The binder covers a patch of exposed β-strands on UPF0102 protein HKN72_15605, from a Gemmatimonadota bacterium, along with the loops that border them. Hydrophobic side chains lie next to basic ones on this surface, and the binder, a 64-residue helical miniprotein, meets it mainly through its first and third helices.

Target sequence: MSKSPSKPADRTRPDVVPFPPHDLGAWGETTAARRLVSDGWAIVERNLCWGRREIDLVVRRGSLLAFVEVKTRSCAGFGGPEGAVTWKKRREIEAVARAYLARHPGLDLDIRFDVIAIVCDVRRRVLSYVHIEGAWRPDA

Starting binder: MSEEEIRRIFERLMRALVRGYDPKDPRSRRRVERLLEQLPPEARRLFIRAWAGELGELGREMMQ

Here is the predicted structure of the unmutated complex.
């Protein structure tokens, strides 16, 4: 389950996500997307794939384009250490971003790499949400 | 300690873990340790369990 469910603009009814969603990561990505829209960001891509690599969200606000990795933890269910945004993961995200930008030349965009970190409880109530702007820079 | 104060410390901890926490650097570890020490014991345990992978040995030491 590597992709968040798409949220089409349903004309018939709002989609209700079951409690809990099948995948904590998918729930976290949806939560982050919703909060980003509320904060004035446009969602440009979800689960942007290039080969075996992917970026969770690509968002834009004015001339700023941010590539966002979403990290979600539940206080009741502890995963292994796979959640860290490691040096290797950062390089993979940068490669996907570079490929994306090569296919979208034009405007003078400011590029940024962000992390959104979420802690929730067993009922998927958000206990903590932090948007870490510019979590790293390329060539760091 | 209020829930809002705990949430702010959680956010500072999450920022520290994402931006460059290095468990092998004593200054990096001490900064995170000081933030964890500010939490009530229950909140501290919750955070450490949620972020055990990132915290590494520091998290194990503080659960003793």
């Amino acid at each position: 389950m590597s992709k968040s469910p798409s949220k089409p603009a349903d004309r018939t009814r709002p989609d209700v996500v079951p409690f809990p969603p099948h995948d904590l990561g998918a729930w976290g990505e949806t939560t982050a997307a919703r909060r980003l829209v509320s904060d004035g960001w446009a969602i440009v891509e979800r689960n942007l794939c290039w080969g075996r690599r992917e970026i969770d969200l690509v968002v834009r606000r004015g001339s700023l384009l941010a590539f966002v990795e979403v990290k979600t933890r539940s206080c009741a269910g502890f995963g292994g250490p796979e959640g860290a945004v490691t040096w290797k993961k950062r390089r993979e995200i940068e490669a996907v971003a570079r490929a994306y930008l090569a296919r979208h030349p034009g405007l003078d965009l400011d590029i940024r790499f962000d992390v959104i970190a979420i802690v929730c409880d067993v009922r998927r109530r958000v206990l903590s949400y932090v948007h870490i702007e510019g979590a790293w820079r390329p060539d760091a | 300690m209020s829930e809002e104060e705990i949430r702010r410390i959680f956010e500072r901890l999450m920022r520290a873990l994402v931006r460059g926490y290095d468990p092998k650097d004593p200054r990096s570890r001490r900064r995170v340790e000081r933030l964890l020490e500010q939490l009530p014991p229950e909140a501290r345990r919750l955070f450490i369990r949620a972020w055990a992978g990132e915290l590494g040995e520091l998290g194990r030491e503080m659960m003793q």

Nothing here is measured: the structures are predicted, and every effect on binding is a computed judgment of the modelled interface. Each step mutates the best design so far and is compared with it.

The first step, F10M, leaves predicted affinity about the same. The binder's Phe10, in helix 1, rests against the target's Ser128, and methionine does likewise. This small contact seems not to need an aromatic ring, and the starting design stays in place.

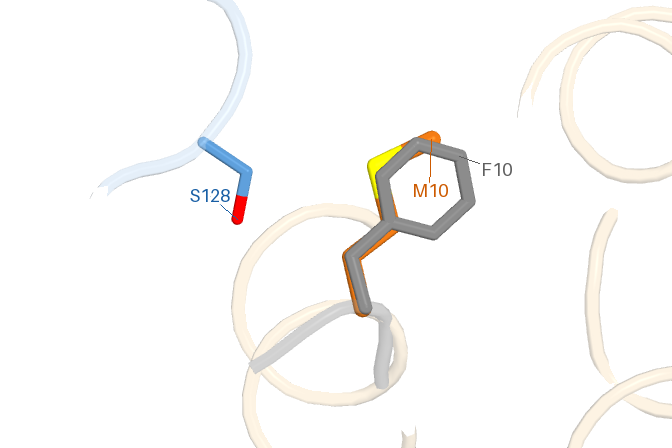
F10M beside the target's Ser128, with the old side chain in gray, the new one in orange and target residues in blue. These views use one predicted model apiece and draw its polar contacts as dashes; only those that persist from model to model count as bonds in the text.

V18I also ranks level with the starting design. Val18, further along helix 1, sits against the target's Val115 and Ile132 and makes a backbone hydrogen bond to its Arg90. Isoleucine keeps the hydrophobic contacts and reaches the target's Lys71, but the hydrogen bond disappears. The changes may offset one another, and valine stays.

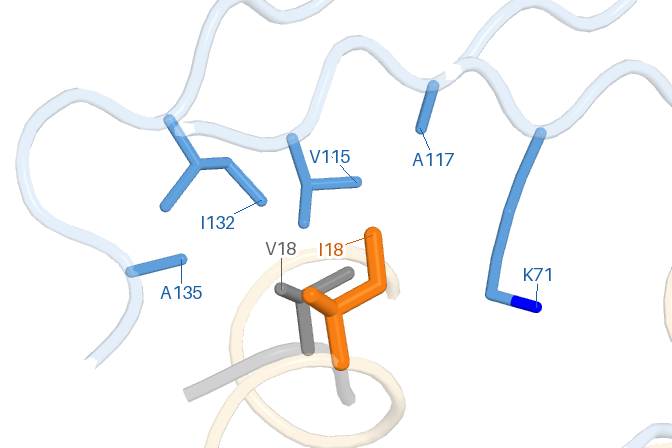
V18I with the target's Lys71, Val115, Ala117, Ile132 and Ala135.

The pair V18R/L46Y is predicted to diminish binding sharply and is dropped. The binder can no longer be placed reliably, so no new contacts can be read. Arginine brings charge to the hydrophobic site of Val18, while tyrosine adds bulk where Leu46, in helix 3, meets the target's Cys75. This step cannot tell their effects apart.

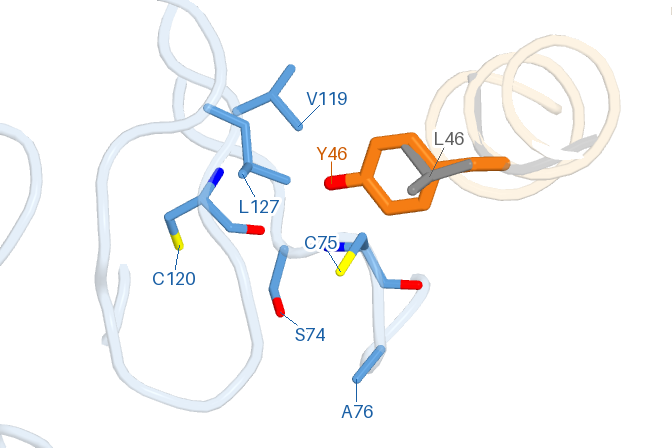
L46Y, laid onto the earlier design's pose, near the target's Ser74, Cys75, Ala76, Val119, Cys120 and Leu127.

With M14R, predicted affinity falls steeply. Met14 in helix 1 lies against the target's Ala117 and Val130, and with arginine the modelled complex becomes uncertain. A plausible reason is that a long, charged side chain has neither room nor a polar partner among these nonpolar residues. Methionine stays.

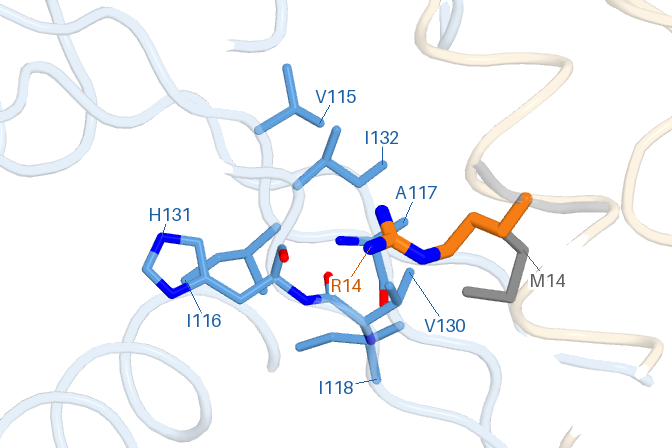
M14R, laid onto the earlier design's pose, with target residues including Val115, Ala117, Val130 and Ile132.

R49K makes no appreciable difference in silico and is set aside. Arg49 in helix 3 leans on the target's Phe78, whereas lysine only grazes that ring and Gly77. Since loosening the contact costs so little, it probably contributes little in this pose.

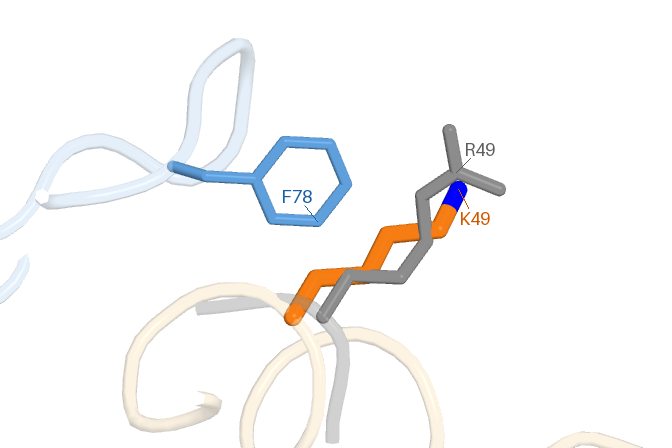
R49K beside the target's Phe78.

W51E ranks worse. Trp51 in helix 3 spans the target's Lys71, Arg73, Ala117 and Val119, and with glutamate the binder's position is in doubt. An acid might seem a good match for the basic residues, but it cannot cover the nonpolar surface as a broad ring does. That likely explains the loss, and tryptophan is retained.

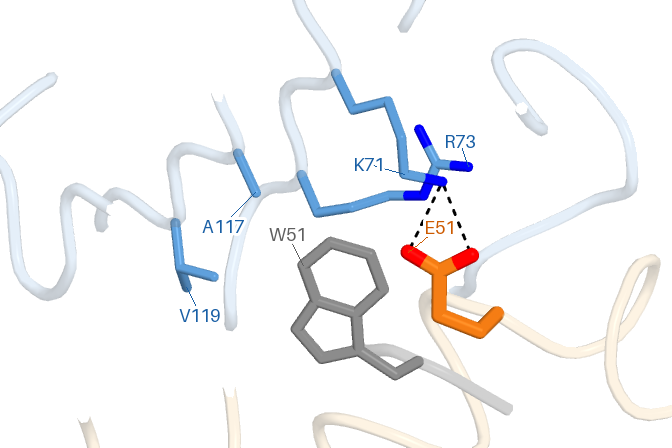
W51E with the target's Lys71, Arg73, Ala117 and Val119.

Shortening a helix 3 side chain with L46A leaves predicted binding essentially unchanged. Alanine only brushes the target's Cys75, which leucine contacts more fully. The larger side chain appears dispensable here, though nothing is gained by removing it, and Leu46 remains.

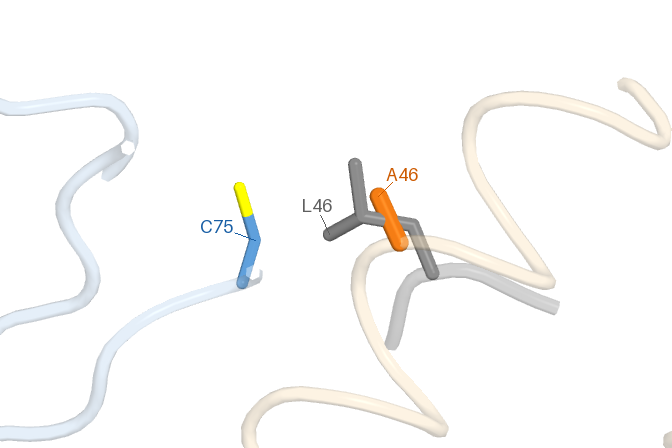
L46A beside the target's Cys75.

The charge reversal E54K is predicted to bind more weakly. Glu54 in helix 3 forms salt bridges with the target's Lys71 and Arg73 and also touches Ala84. The lysine variant yields no trustworthy arrangement of the complex, presumably because it trades attraction for repulsion at this basic spot. Glutamate is kept.

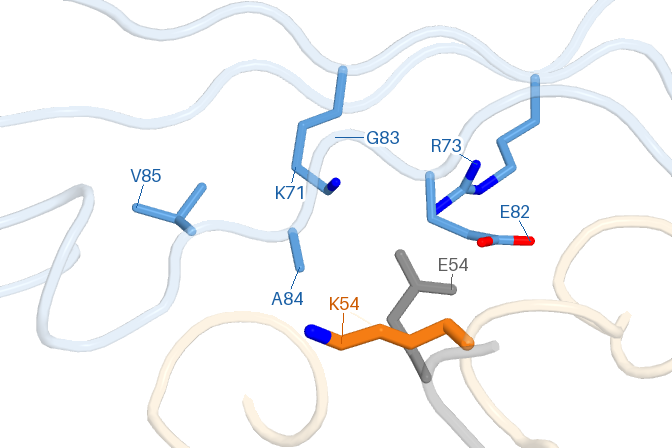
E54K with the target's Lys71, Arg73 and the stretch from Glu82 to Val85.

R19E/A50E underperforms in silico and is discarded. Arg19, in the loop after helix 1, skims the target from Ile132 to Ala135, and Ala50 in helix 3 lies just within reach of the target's Arg73 and Ser74. With both acids present, the binding mode is uncertain. Such light original contacts do not explain the loss or show which mutation causes it.

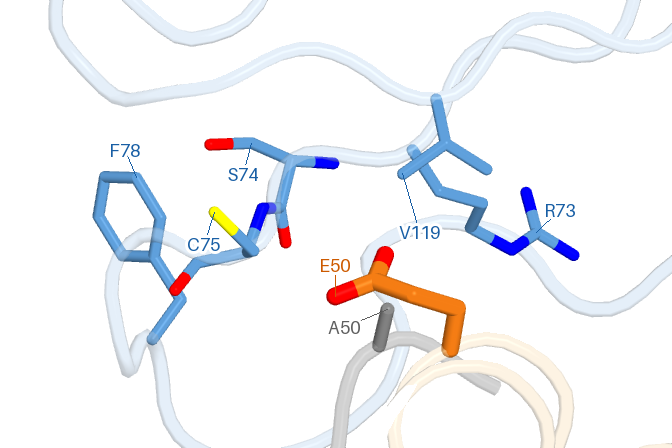
A50E near the target's Arg73, Ser74, Cys75, Phe78 and Val119.

L46I ranks about the same and is not adopted. Isoleucine meets the target's Cys75 as leucine does, while the binder's Glu54 loses its contact with the target's Ala84. Together with the alanine result, this suggests that position 46 accepts a range of aliphatic shapes.

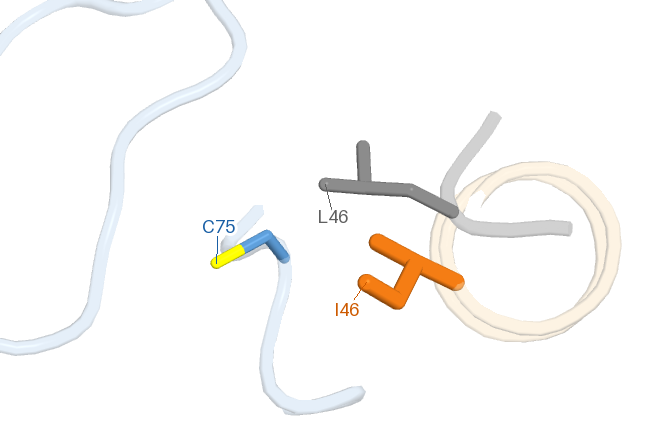
L46I beside the target's Cys75.

Predicted affinity holds steady with V18Y. Tyrosine keeps the target's Val115 and Ile132 and extends to Val85, but gives up the backbone hydrogen bond to Arg90. Elsewhere, the binder's Ala50 gains contact and a backbone hydrogen bond with the target's Arg73, and the binder's Arg15 leaves Ile132. The site evidently has room for a ring, but without a net benefit the starting design stands.

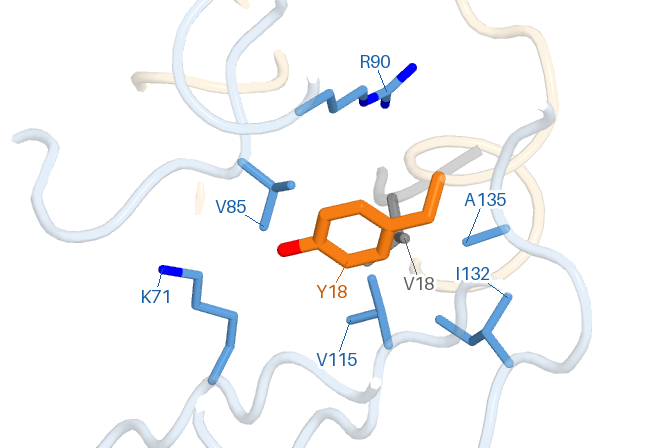
V18Y with the target's Lys71, Val85, Arg90, Val115, Ile132 and Ala135.

R15H/R19K neither boosts nor diminishes predicted binding. Arg15 in helix 1 lies across the target's Val130 and Ile132, and histidine retains only the latter. Lys19 settles more closely against the target's Ile132 and Ala135 than arginine does, and the binder's Ala50 again forms a backbone hydrogen bond to Arg73. The contacts are redistributed to no clear advantage, so neither mutation is kept.

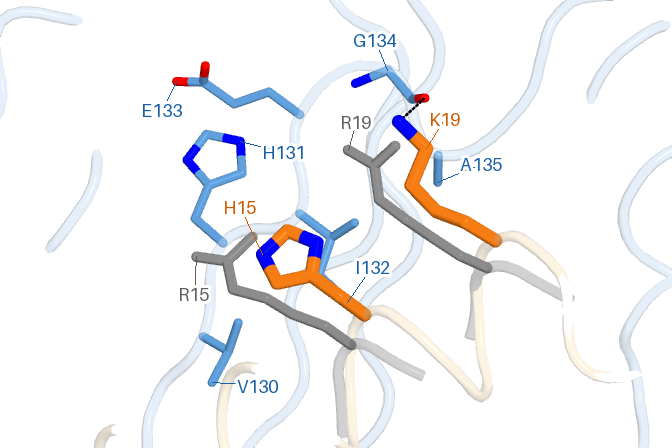
R15H/R19K along the target's Val130 to Ala135.

E11V/V18L ranks far better and becomes the best design so far. Glu11 in helix 1 rests on the target's Val130, and valine keeps that contact with a nonpolar side chain. Leu18 holds on to Val115 and meets the target's Trp87, giving up Ile132 and the hydrogen bond to Arg90. The binder's Met14 shifts from Val130 to Trp87 and Ile132, and its Glu54 also reaches Trp87.

Removing a charge from a hydrophobic contact and drawing Trp87 into the interface are both plausible sources of the gain. Neither mutation is tested alone, so the credit belongs to the pair.

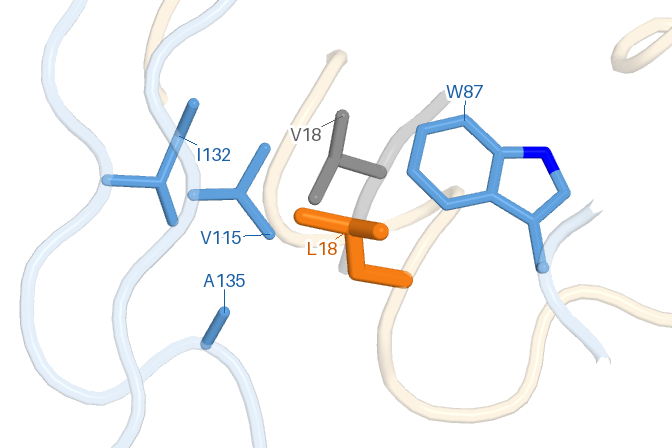
V18L with the target's Trp87, Val115, Ile132 and Ala135.

On this new background, R7I/L18F is predicted to bind much more weakly and is rejected. Arg7 in helix 1 has only glancing contact with the target's Tyr129 and Val130, while Leu18 fits against Trp87 and Val115. The variant has no dependable modelled placement. Phenylalanine might crowd the revised interface, but tyrosine is tolerated at position 18 in the starting design, and R7I could equally be responsible.

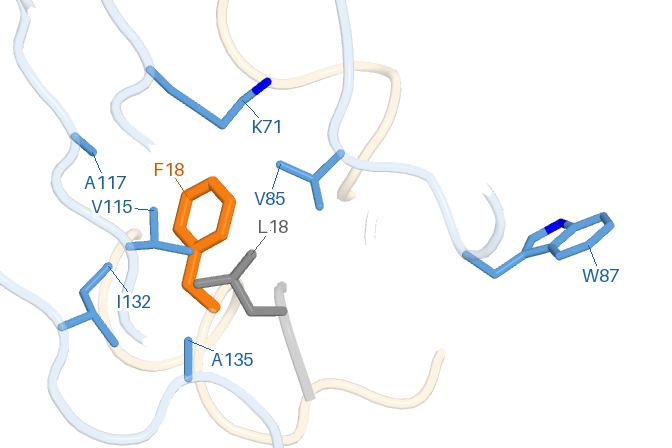
L18F with the target's Lys71, Val85, Trp87, Val115, Ala117, Ile132 and Ala135.

W51Y performs on a par with the best design so far in silico. Tyrosine keeps the target's Arg73 and Val119 but loses Lys71 and Ala117. The binder's Met14 and Leu18 both part from Trp87, and Met14 from Ala117 too, so the Trp87 contacts of these residues may not be essential. Tryptophan stays, though a smaller ring seems to serve where glutamate does not.

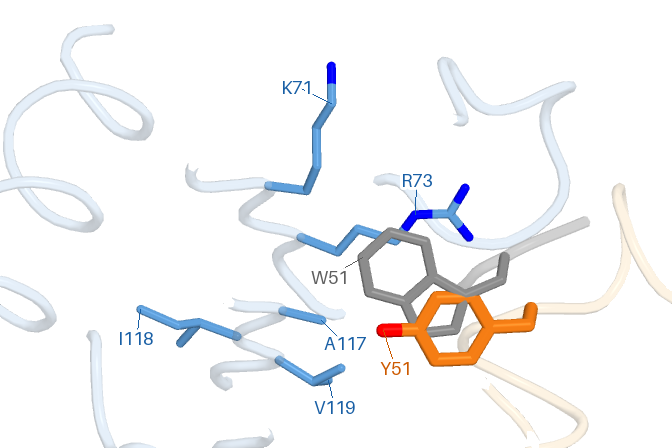
W51Y with the target's Lys71, Arg73, Ala117, Ile118 and Val119.

R19N is predicted to boost binding and joins E11V/V18L in the best design so far. By now, Arg19 hydrogen-bonds to the target's backbone at Gly134 and Ala135. Asparagine keeps the bond to Ala135 and adds one to the target's Arg90, while the binder's Arg15 takes over at Gly134. A neutral amide can both donate and accept hydrogen bonds, which probably suits a site between exposed backbone and a positive side chain.

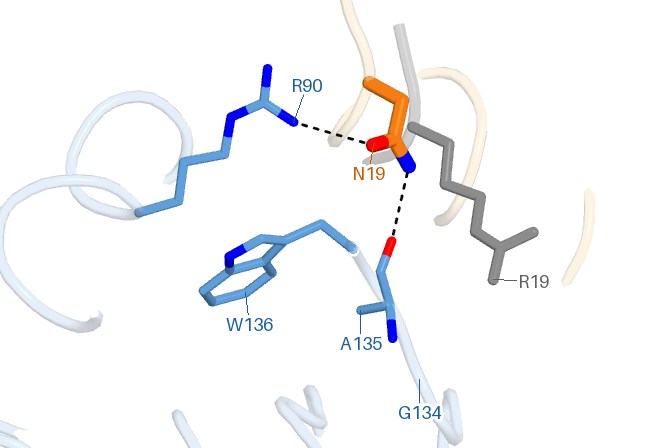
R19N with the target's Arg90, Gly134, Ala135 and Trp136.

Predicted affinity falls a long way with R15Y. Arg15 now lies on the target's Ile132 and hydrogen-bonds to the backbone of Glu133 and Gly134. With tyrosine, the prediction no longer settles on a credible complex, perhaps because a rigid ring cannot reproduce those bonds. Histidine is tolerated in the earlier R15H/R19K pair, but that design starts without them. Arginine is retained.

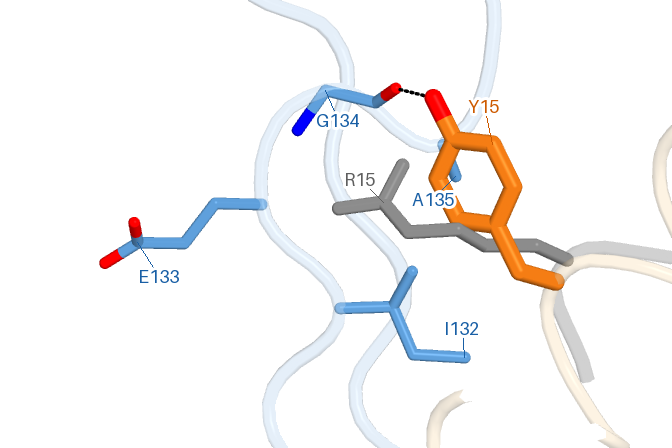
R15Y beside the target's Ile132, Glu133, Gly134 and Ala135.

L18R ranks far worse and is not carried forward. It replaces the leucine that lies against the target's Trp87 and Val115, and leaves the binder's placement unresolved. Here arginine is tested alone, which supports the idea that this hydrophobic site is a poor home for a positive charge. It may also account for the earlier loss with V18R/L46Y, though that does not clear L46Y.

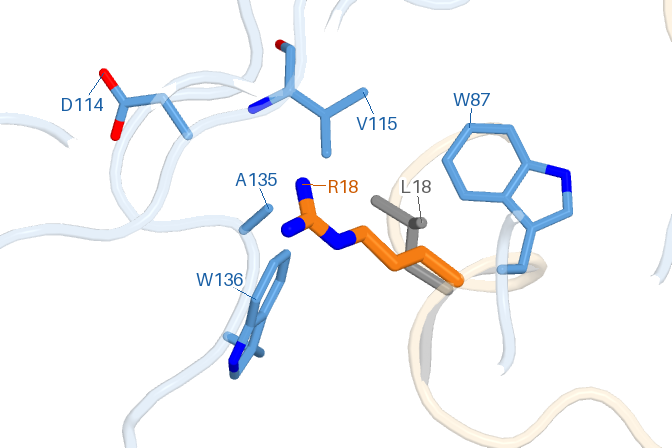
L18R, laid onto the earlier design's pose, with the target's Trp87, Asp114, Val115, Ala135 and Trp136.

M14A outperforms the best design so far by a wide margin in silico and is kept. Met14 touches the target's Trp87, Ala117 and Ile132, whereas alanine touches only Ile132. Its neighbours in helix 1 rearrange: Val11 moves from the target's Val130 to Ile132, Arg15 from Ile132 to Ala135, and Leu18 from Val115 to Arg90. The smaller side chain probably lets the helix seat itself more favorably, a reading that also fits the poor showing of arginine here.

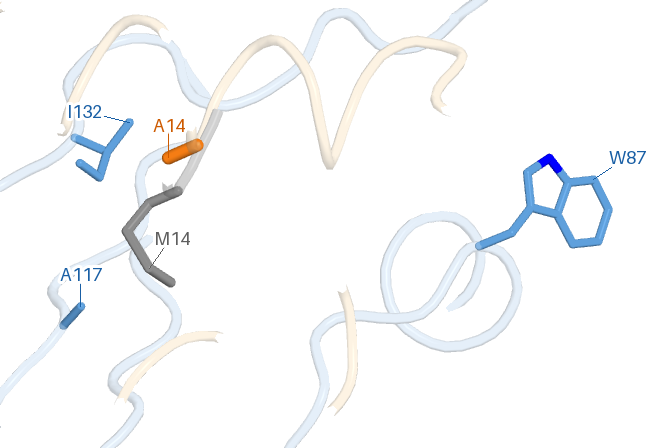
M14A with the target's Trp87, Ala117 and Ile132.

The best design overall carries E11V/M14A/V18L/R19N. It is predicted to bind far more tightly than the starting design, and its interface is modelled with confidence.

Final binder: MSEEEIRRIFVRLARALLNGYDPKDPRSRRRVERLLEQLPPEARRLFIRAWAGELGELGREMMQ

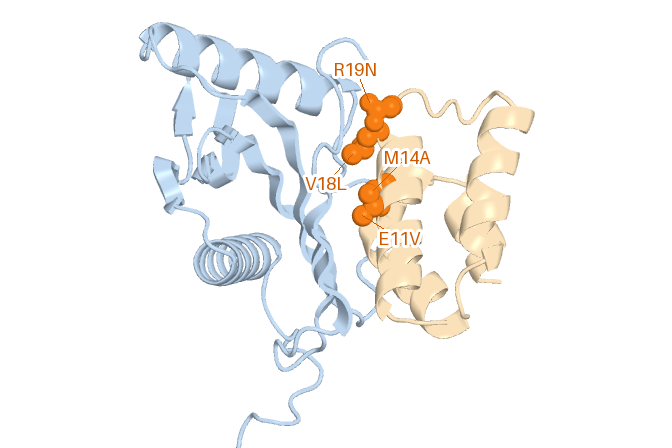
The whole final complex, with the target in pale blue, the binder in pale orange and the side chains that differ from the start as orange spheres.

Along helix 1, the predictions favor compact, nonpolar side chains facing the target's strands. In the final model, the binder's Phe10 covers the target's Val130, and Val11 and Ala14 share Ile132. Leu18 lies among the target's Val85, Arg90, Ala135 and Trp136, with a backbone hydrogen bond to Arg90. Alanine is strongly preferred to methionine at position 14, while Val11 and Leu18 are supported as a pair.

Beside this patch, the target's exposed loop backbone calls for hydrogen-bonding side chains. The binder's Arg15 bonds to Glu133 and Gly134, and its Asn19 bonds to Ala135 and Arg137 while touching Trp136 and Ala140.

On helix 3, the predictions favor an aromatic ring at position 51 and an acid at position 54. Trp51 ends up against the target's Lys71, Val115 and Ala117, and Glu54 forms a salt bridge with Lys71 and a hydrogen bond to the backbone of Val85. Binder positions 10, 46 and 49 tolerate modest changes in the starting design, although their contacts differ in the final model.

The changes the predictions advise against are arginine at binder positions 14 or 18, glutamate at 51, lysine at 54, and tyrosine at 15 once arginine there is bonded to the target's loop.